Substitutions in a minibinder against a Rap1a immunity protein domain

The target is a Rap1a immunity protein domain-containing protein from Alphaproteobacteria.

Target sequence: MILAGGMIVSSTGAAQALTADDVLNNMTTDQRYSYIAGVVGGLAYSRYLREQPDQAGMSCIYDWYHDAETDSWPQIATWFARHPDRQVEPLLYVLIKRECGE

Starting binder sequence: SLEALRAKLAEVEAEIKESEAAGDFEQLFRVVKQFTRAVLADPNVSAEDKRQLLEKAIEKLKEALAKLKPEEEQNIFIVQHIIRKSEKYAKEYS

Modelled complex:
């Protein structure tokens, strides 16, 4: 066995930042929805804190991700598939910047 | 069917209670989205019944909003946002 228990211990730090591949291939539909929803919520509230009292940016982000008539997942999945080893938060930020500006 | 939509409304009511207990309303988006999508898509439920279902959800959301403390800014914005979207859809069936 070439990989010792030290590899297992050191790999615990790698689980702190999920990649697009983790979301696409290592989560159930419910897990991935909840994870992305949490990241989106953080980005939305952070935007409000920068722009307060203006709510337009935060509202745009919530409209984009949570719209009942339009499913954002195909857009997200396509983007994630092109960048499987990138972290989820920066990738979502790019999509939010495209949809809702800076 | 109307019975199926009423079951989804009950899920919204349950999720509101869970969100209140958790102090976190982020997951409410998902349950309300599923309910709203089901309402919009059902060809066999009258516009009046659809409007009443959406208005009942709005009533429960407003009750939840009234319980939120002013410092819970993100939760307030989430619930207000869901209320505004639900009111928009309810108006389409008036």
């Amino acid at each position: 066995m070439i990989l010792a228990g030290g590899m297992i211990v050191s790999s615990t730090g790698a689980a702190q930042a999920l990649t697009a591949d983790d979301v696409l291939n290592n989560m159930t539909t419910d897990q991935r929805y909840s994870y992305i929803a949490g990241v989106v919520g953080g980005l939305a509230y952070s935007r409000y804190l920068r722009e307060q009292p203006d709510q337009a940016g935060m509202s745009c982000i919530y409209d984009w991700y949570h719209d009942a008539e339009t499913d954002s997942w195909p857009q997200i999945a396509t983007w994630f598939a092109r960048h499987p080893d990138r972290q989820v938060e920066p990738l979502l930020y790019v999509l939010i910047k495209r949809e809702c500006g800076e | 069917s109307l019975e199926a939509l009423r079951a989804k409304l009950a899920e919204v009511e349950a999720e509101i209670k869970e969100s209140e207990a958790a102090g976190d309303f982020e997951q409410l988006f998902r349950v309300v989205k599923q309910f709203t999508r089901a309402v919009l898509a059902d060809p066999n439920v009258s516009a009046e019944d659809k409007r009443q279902l959406l208005e009942k959800a709005i009533e429960k959301l407003k009750e939840a909003l009234a319980k939120l403390k002013p410092e819970e800014e993100q939760n307030i914005f989430i619930v207000q946002h869901i209320i505004r979207k639900s009111e928009k859809y309810a108006k389409e069936y008036s």

All structures and binding changes here are computational predictions, not measurements.

I'd call p.Arg84Tyr a heavy loser for predicted binding, compared with the starting design. Arg84, on binder helix 4, only grazes target Ser59, yet with tyrosine there the binder cannot be placed reliably. A rigid ring may fit poorly where a flexible, charged chain is accepted, but so light a contact does not explain so large a loss.

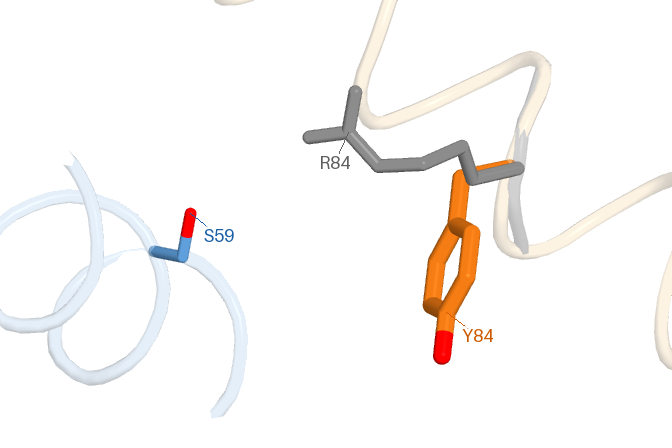
The p.Arg84Tyr variant laid onto the earlier pose near target Ser59, with the old side chain gray, the new one orange and the target blue. Only one of the repeated predictions is pictured each time, with dashes for its possible hydrogen bonds; some don't hold up in repeat predictions, and the text doesn't count them.

If the binder is given p.Phe29His, it is expected to bind the target worse. Phe29, on binder helix 2, rests against target Tyr62 and His66. Histidine keeps these neighbours, but its smaller, more polar ring probably covers them less well. The starting sequence remains the working design.

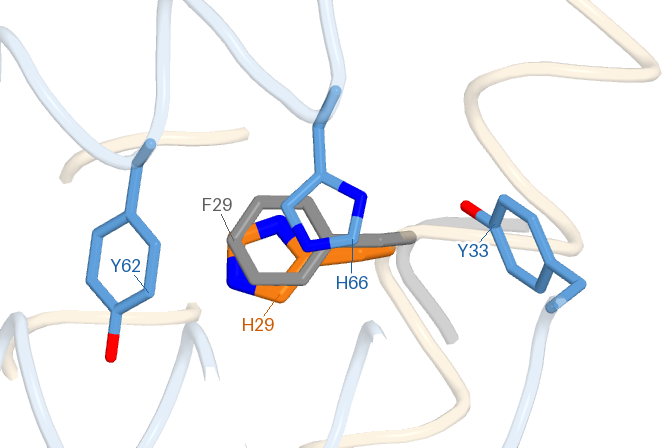
Binder p.Phe29His with target Tyr33, Tyr62 and His66.

The modelled interface after p.Lys33His is plausibly less stable. Lys33, on binder helix 2, lies against target Ala68. Histidine keeps that contact and hydrogen-bonds to the backbone of target His66. However, binder Arg30, Arg37 and Leu40 lose interactions with target Asp30, Ala68 and Glu69, respectively, which may outweigh the local gain.

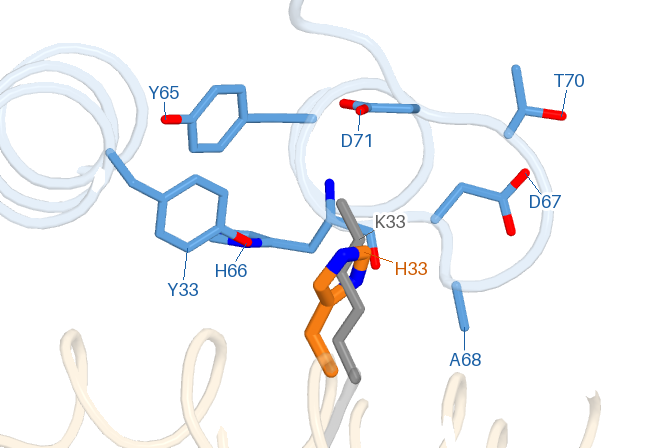
Binder p.Lys33His with target His66, Asp67 and Ala68.

Applied to this binder, p.Lys33Arg yields tighter predicted binding. Where lysine leans on target Ala68, arginine lies along target His66 and Asp67 and hydrogen-bonds to the backbone of Asp67 and Thr70. Loops often leave backbone carbonyls exposed, and arginine's broad guanidinium group seems well suited to bridging them. The working design now carries Arg33.

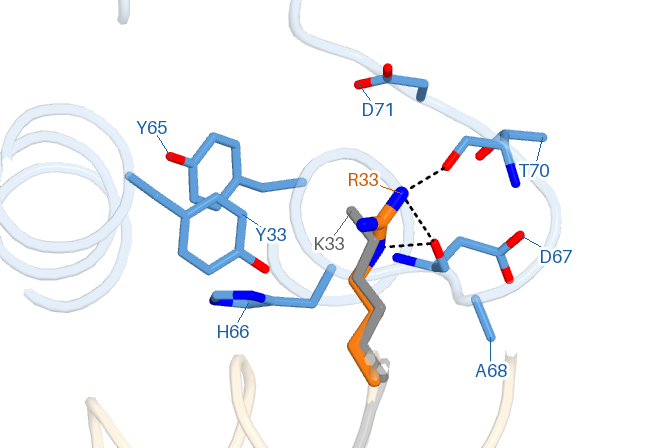
Binder p.Lys33Arg with target His66, Asp67, Ala68 and Thr70.

What p.Arg33Gln does to predicted binding, relative to the working design, is reduce it. Glutamine hydrogen-bonds to the target backbone at His66 and Asp67, but gives up arginine's packing there and its bond to Thr70. The shorter, neutral side chain apparently replaces only part of what arginine supplies.

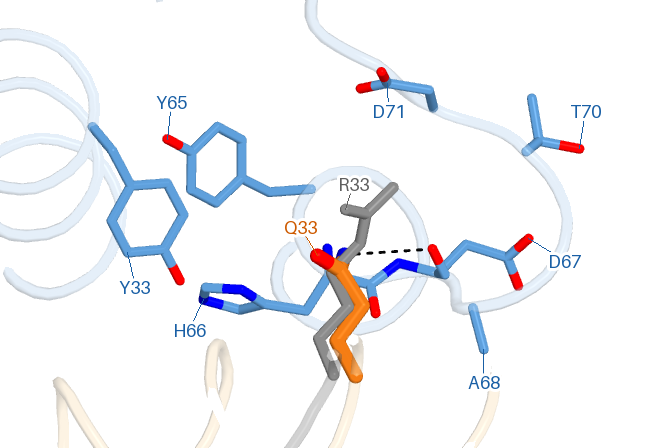
Binder p.Arg33Gln with target His66, Asp67 and Thr70.

I'd call p.Tyr89Arg about neutral for predicted binding. Tyr89, on binder helix 4, contacts target Ala68 and Glu69 and hydrogen-bonds to the latter. Arginine forms a salt bridge with Glu69 but leaves Ala68, and binder Arg33 loses its packing against target Asp67. The gains and losses seem to cancel, and Tyr89 stays.

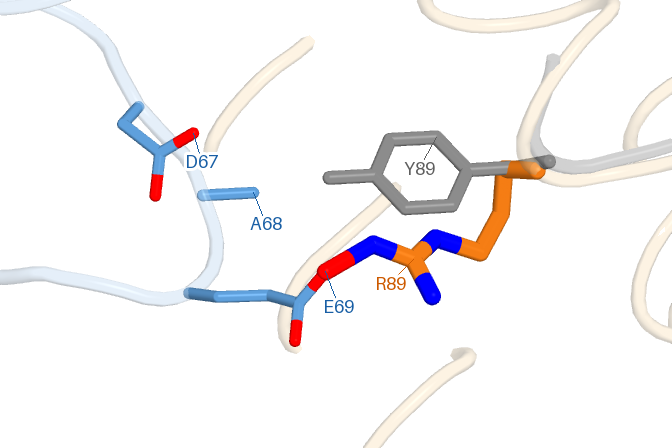
Binder p.Tyr89Arg with target Asp67, Ala68 and Glu69.

Given p.Phe29Tyr, the binder is predicted to hold the target less well. The new ring meets target Tyr62 and His66 as phenylalanine does, while binder His81 shifts its packing from target Ser59 to Asp63. These contacts do not clearly explain the loss, though the added hydroxyl may be costly to bury without a hydrogen-bond partner.

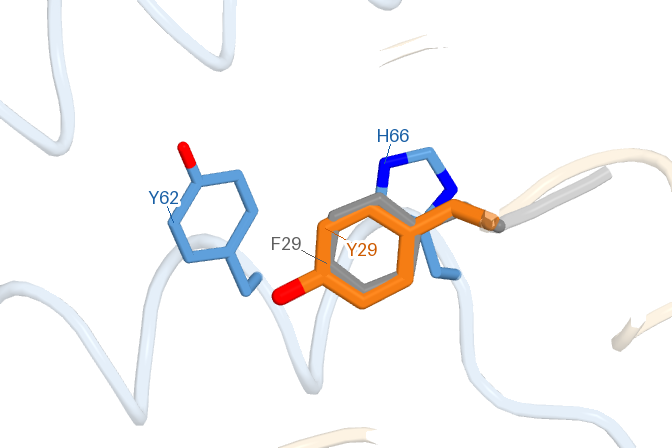
Binder p.Phe29Tyr with target Tyr62 and His66.

The interface after p.Phe29Ser is predicted to be far less stable. No dependable arrangement of the complex emerges, so serine's contacts are unknown. Removing the ring that lies against target Tyr62 and His66 presumably takes away a hydrophobic support that a small polar residue cannot replace.

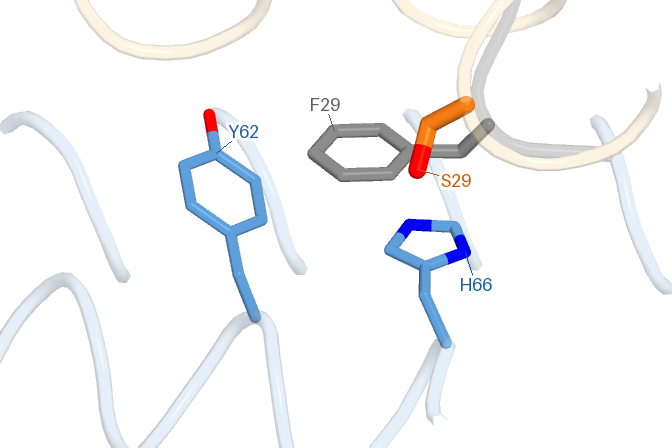
The p.Phe29Ser variant laid onto the earlier pose, with target Tyr62 and His66.

Applied to the working design, p.Arg33Phe yields a much looser binder in the model. Phenylalanine touches target His66, Asp67 and Ala68, but its side chain cannot make arginine's hydrogen bonds to the backbone of Asp67 and Thr70. Covering this loop appears to be a poor substitute for pairing with its polar groups.

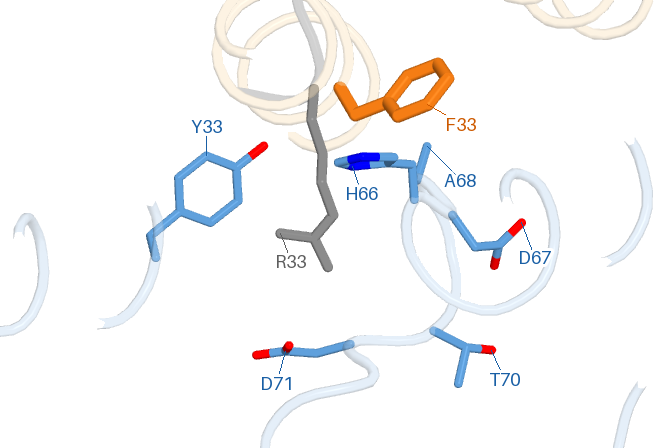
Binder p.Arg33Phe with target His66, Asp67, Ala68 and Thr70.

What p.Arg33Ser does to computed binding is reduce it sharply. Serine makes a hydrogen bond to the backbone of target His66 in place of all of arginine's contacts, and binder Gln74 loses its bond to the backbone of target Gly41. Together, the variants at binder position 33 suggest that length and positive charge matter alongside hydrogen bonding.

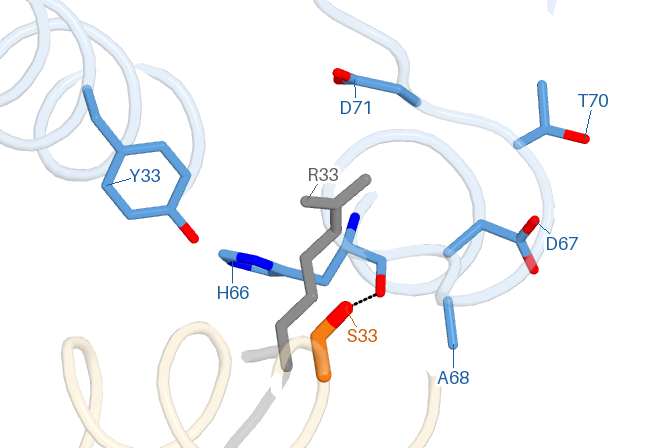
Binder p.Arg33Ser with target His66, Asp67 and Thr70.

I'd call p.Lys85Asn a loser for predicted binding. Lys85, on binder helix 4, forms salt bridges with target Asp63 and Asp67, whereas asparagine offers only a hydrogen bond to Asp67. Binder Glu26, Gln74 and Ile78 also lose contacts with target Tyr62. Although binder Lys88 and Tyr89 pick up bonds to Asp67, this acidic patch seems to prefer a positive charge at position 85.

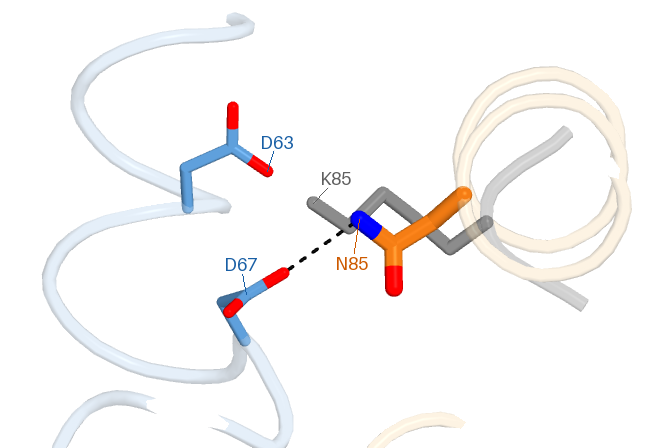
Binder p.Lys85Asn with target Asp63 and Asp67.

If the binder is given p.His81Trp, it is expected to bind the target better. His81, on binder helix 4, sits against target Ser59 and Tyr62 and hydrogen-bonds to Asp63. Tryptophan preserves that bond while spreading across target Tyr62, His66 and Asp67, so it probably adds buried surface without sacrificing polar pairing. Nearby, binder Lys85, Lys88 and Tyr89 gain contacts with the target loop, though Glu26, Arg33 and Leu40 give up some interactions. Trp81 joins Arg33 in the working design.

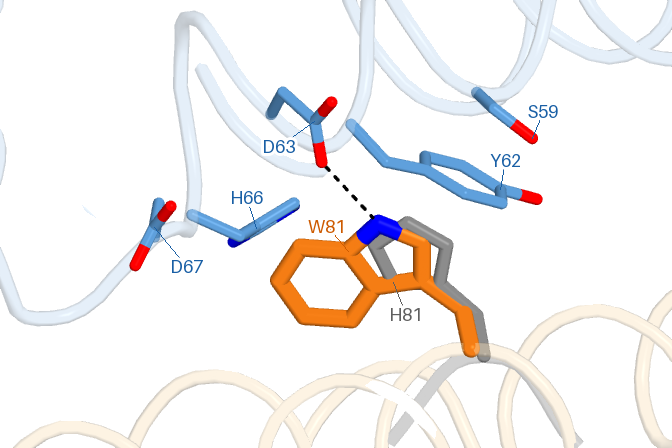
Binder p.His81Trp with target Ser59, Tyr62, Asp63, His66 and Asp67.

The modelled interface after p.Phe29Tyr, now made alongside Trp81, is plausibly far less stable. Phenylalanine still meets target Tyr62 and His66 in the working design, but the tyrosine variant has no trustworthy placement. Binder Trp81 contacts those same residues and may leave less room for a hydroxyl, which would explain why the substitution costs more in this background.

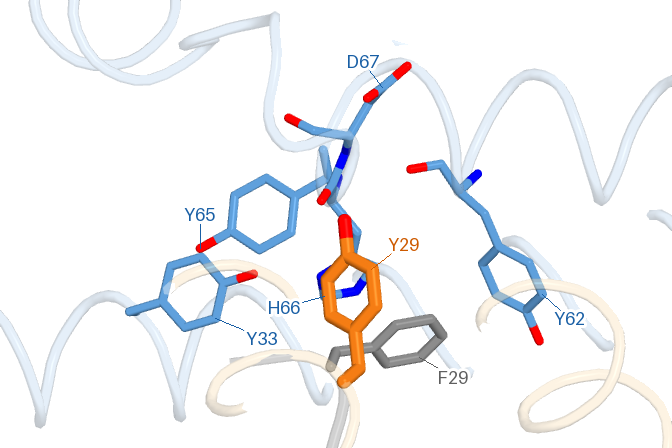
The p.Phe29Tyr variant laid onto the earlier pose, with target Tyr62, Tyr65, His66 and Asp67.

Applied to this binder, p.Glu92Arg yields predicted binding roughly equivalent to the working design's. Glu92, on binder helix 4, sits near the similarly charged target Glu69, and arginine turns that repulsion into a salt bridge. Binder Lys88, however, moves its own bridge from Glu69 to target Asp67, so the charges may mostly be exchanging partners. Glu92 stays.

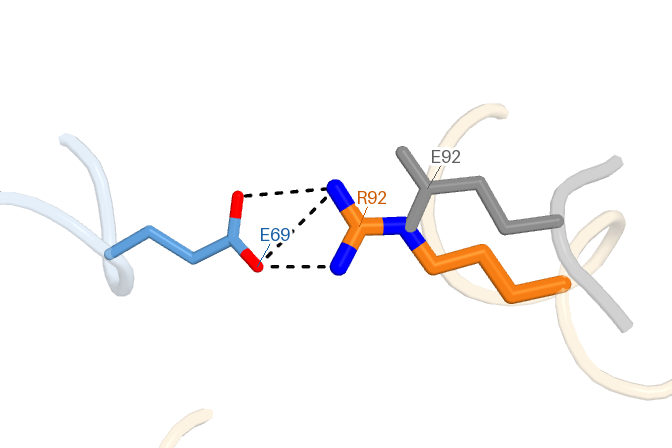
Binder p.Glu92Arg with target Glu69.

What p.Glu73Leu does to predicted binding is reduce it greatly. Glu73, on binder helix 4, hydrogen-bonds to target Tyr45. Leucine's side chain cannot pair with a tyrosine hydroxyl, and the variant's position on the target becomes uncertain. The polar contact may help to seat this end of the helix.

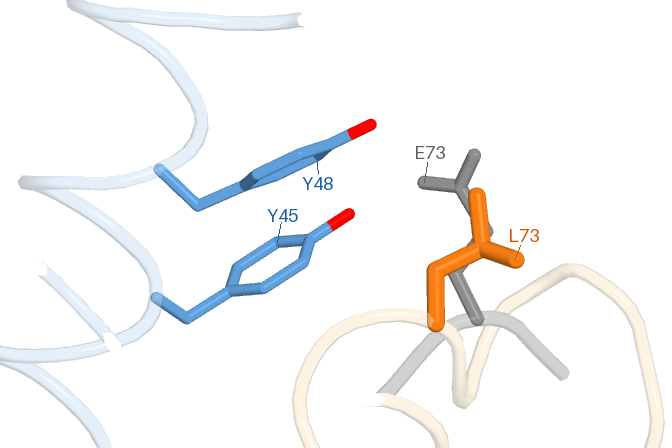
The p.Glu73Leu variant laid onto the earlier pose, with target Tyr45 and Tyr48.

I'd call p.Trp81Phe a loser by a wide margin for modelled binding. Phenylalanine touches target Tyr62 and Asp63, but loses the hydrogen bond to Asp63 and the reach to His66 and Asp67. Histidine and tryptophan both offer a ring NH, which suggests that binder position 81 benefits from a donor as well as a broad ring.

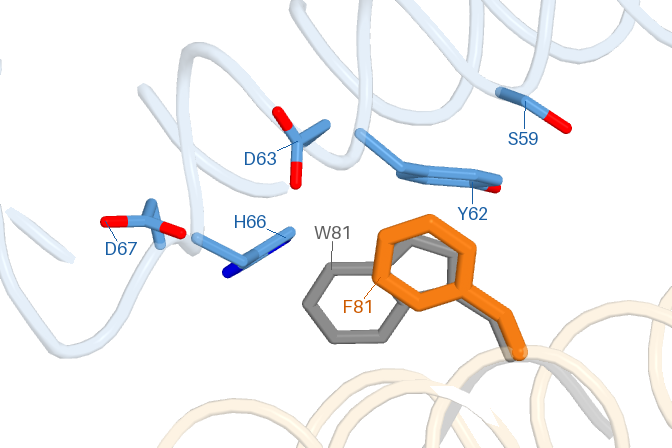
Binder p.Trp81Phe with target Tyr62, Asp63, His66 and Asp67.

Given p.Arg37Asp, the binder is expected to bind far worse. Arg37, on binder helix 2, lies against target Ala68 and hydrogen-bonds to its backbone, while aspartate finds no lasting contact. The binder shifts, and its Arg33, Thr36 and Trp81 lose contacts with target Thr70, Ala68 and Tyr62, respectively. A short, negative side chain probably both falls short of the acidic loop and repels it.

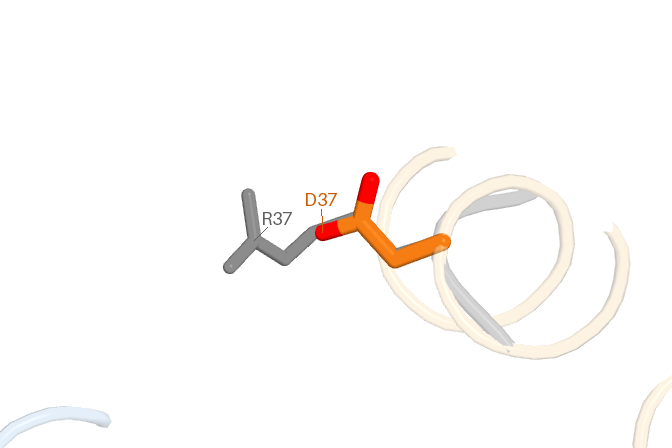
The site of p.Arg37Asp, with the old binder laid onto the new pose.

The modelled interface after p.Phe77Leu is plausibly more stable. Phe77, on binder helix 4, nestles among target Tyr45, Tyr48, Gln55 and Met58, and leucine keeps all but Gln55. Binder Glu73 gains packing against Tyr45, binder Arg30 forms a salt bridge with target Asp30, and binder Arg33 again lies along target Asp67. The smaller hydrophobic residue may let both helices settle more closely. Leu77 is kept.

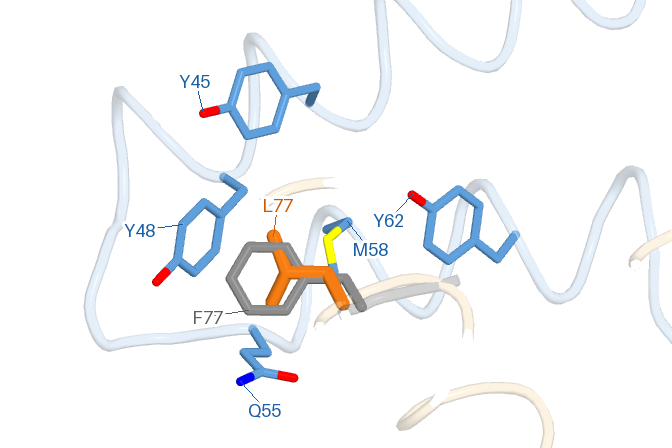
Binder p.Phe77Leu with target Tyr45, Tyr48, Gln55 and Met58.

The best design of the series combines p.Lys33Arg, p.His81Trp and p.Phe77Leu, and its predicted binding ranks far above that of the start.

Final binder sequence: SLEALRAKLAEVEAEIKESEAAGDFEQLFRVVRQFTRAVLADPNVSAEDKRQLLEKAIEKLKEALAKLKPEEEQNILIVQWIIRKSEKYAKEYS

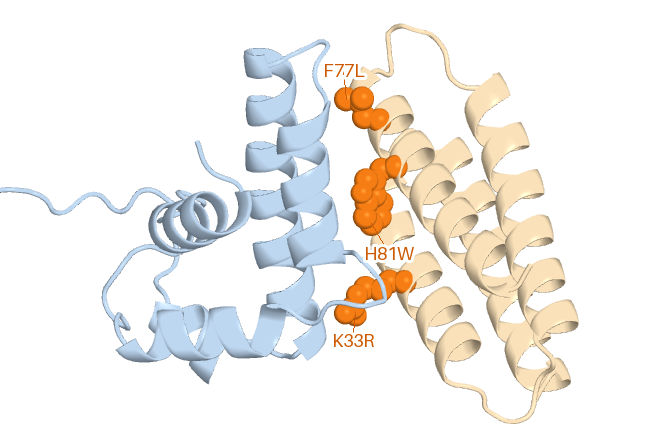
The whole final complex, with the target pale blue, the binder pale orange and the side chains that differ from the start as orange spheres.

Against this target, the predictions favor a binder that covers the exposed tyrosines and offers positive charges and hydrogen-bond donors to the acidic stretch from target Asp63 to Glu69. On binder helix 2, that means phenylalanine at position 29, against target Tyr62 and His66, and arginines at 33 and 37 to reach the loop backbone. On binder helix 4, they favor glutamate at 73 for hydrogen bonds to target Tyr45 and Tyr48, a compact hydrophobic leucine at 77, tryptophan at 81 for broad packing and a bond to target Asp63, and lysine at 85 for target Asp63 and Asp67. Binder Arg84 is also worth keeping, and in the final design it hydrogen-bonds to target Gln55 and Ser59.

The predictions disfavor polar replacements at binder position 29, shorter or uncharged residues at 33 and 85, an acid at 37, a nonpolar residue at 73, a ring without a donor at 81 and tyrosine at 84. Positions 89 and 92 each accept arginine, but the resulting salt bridge to target Glu69 brings no clear predicted gain.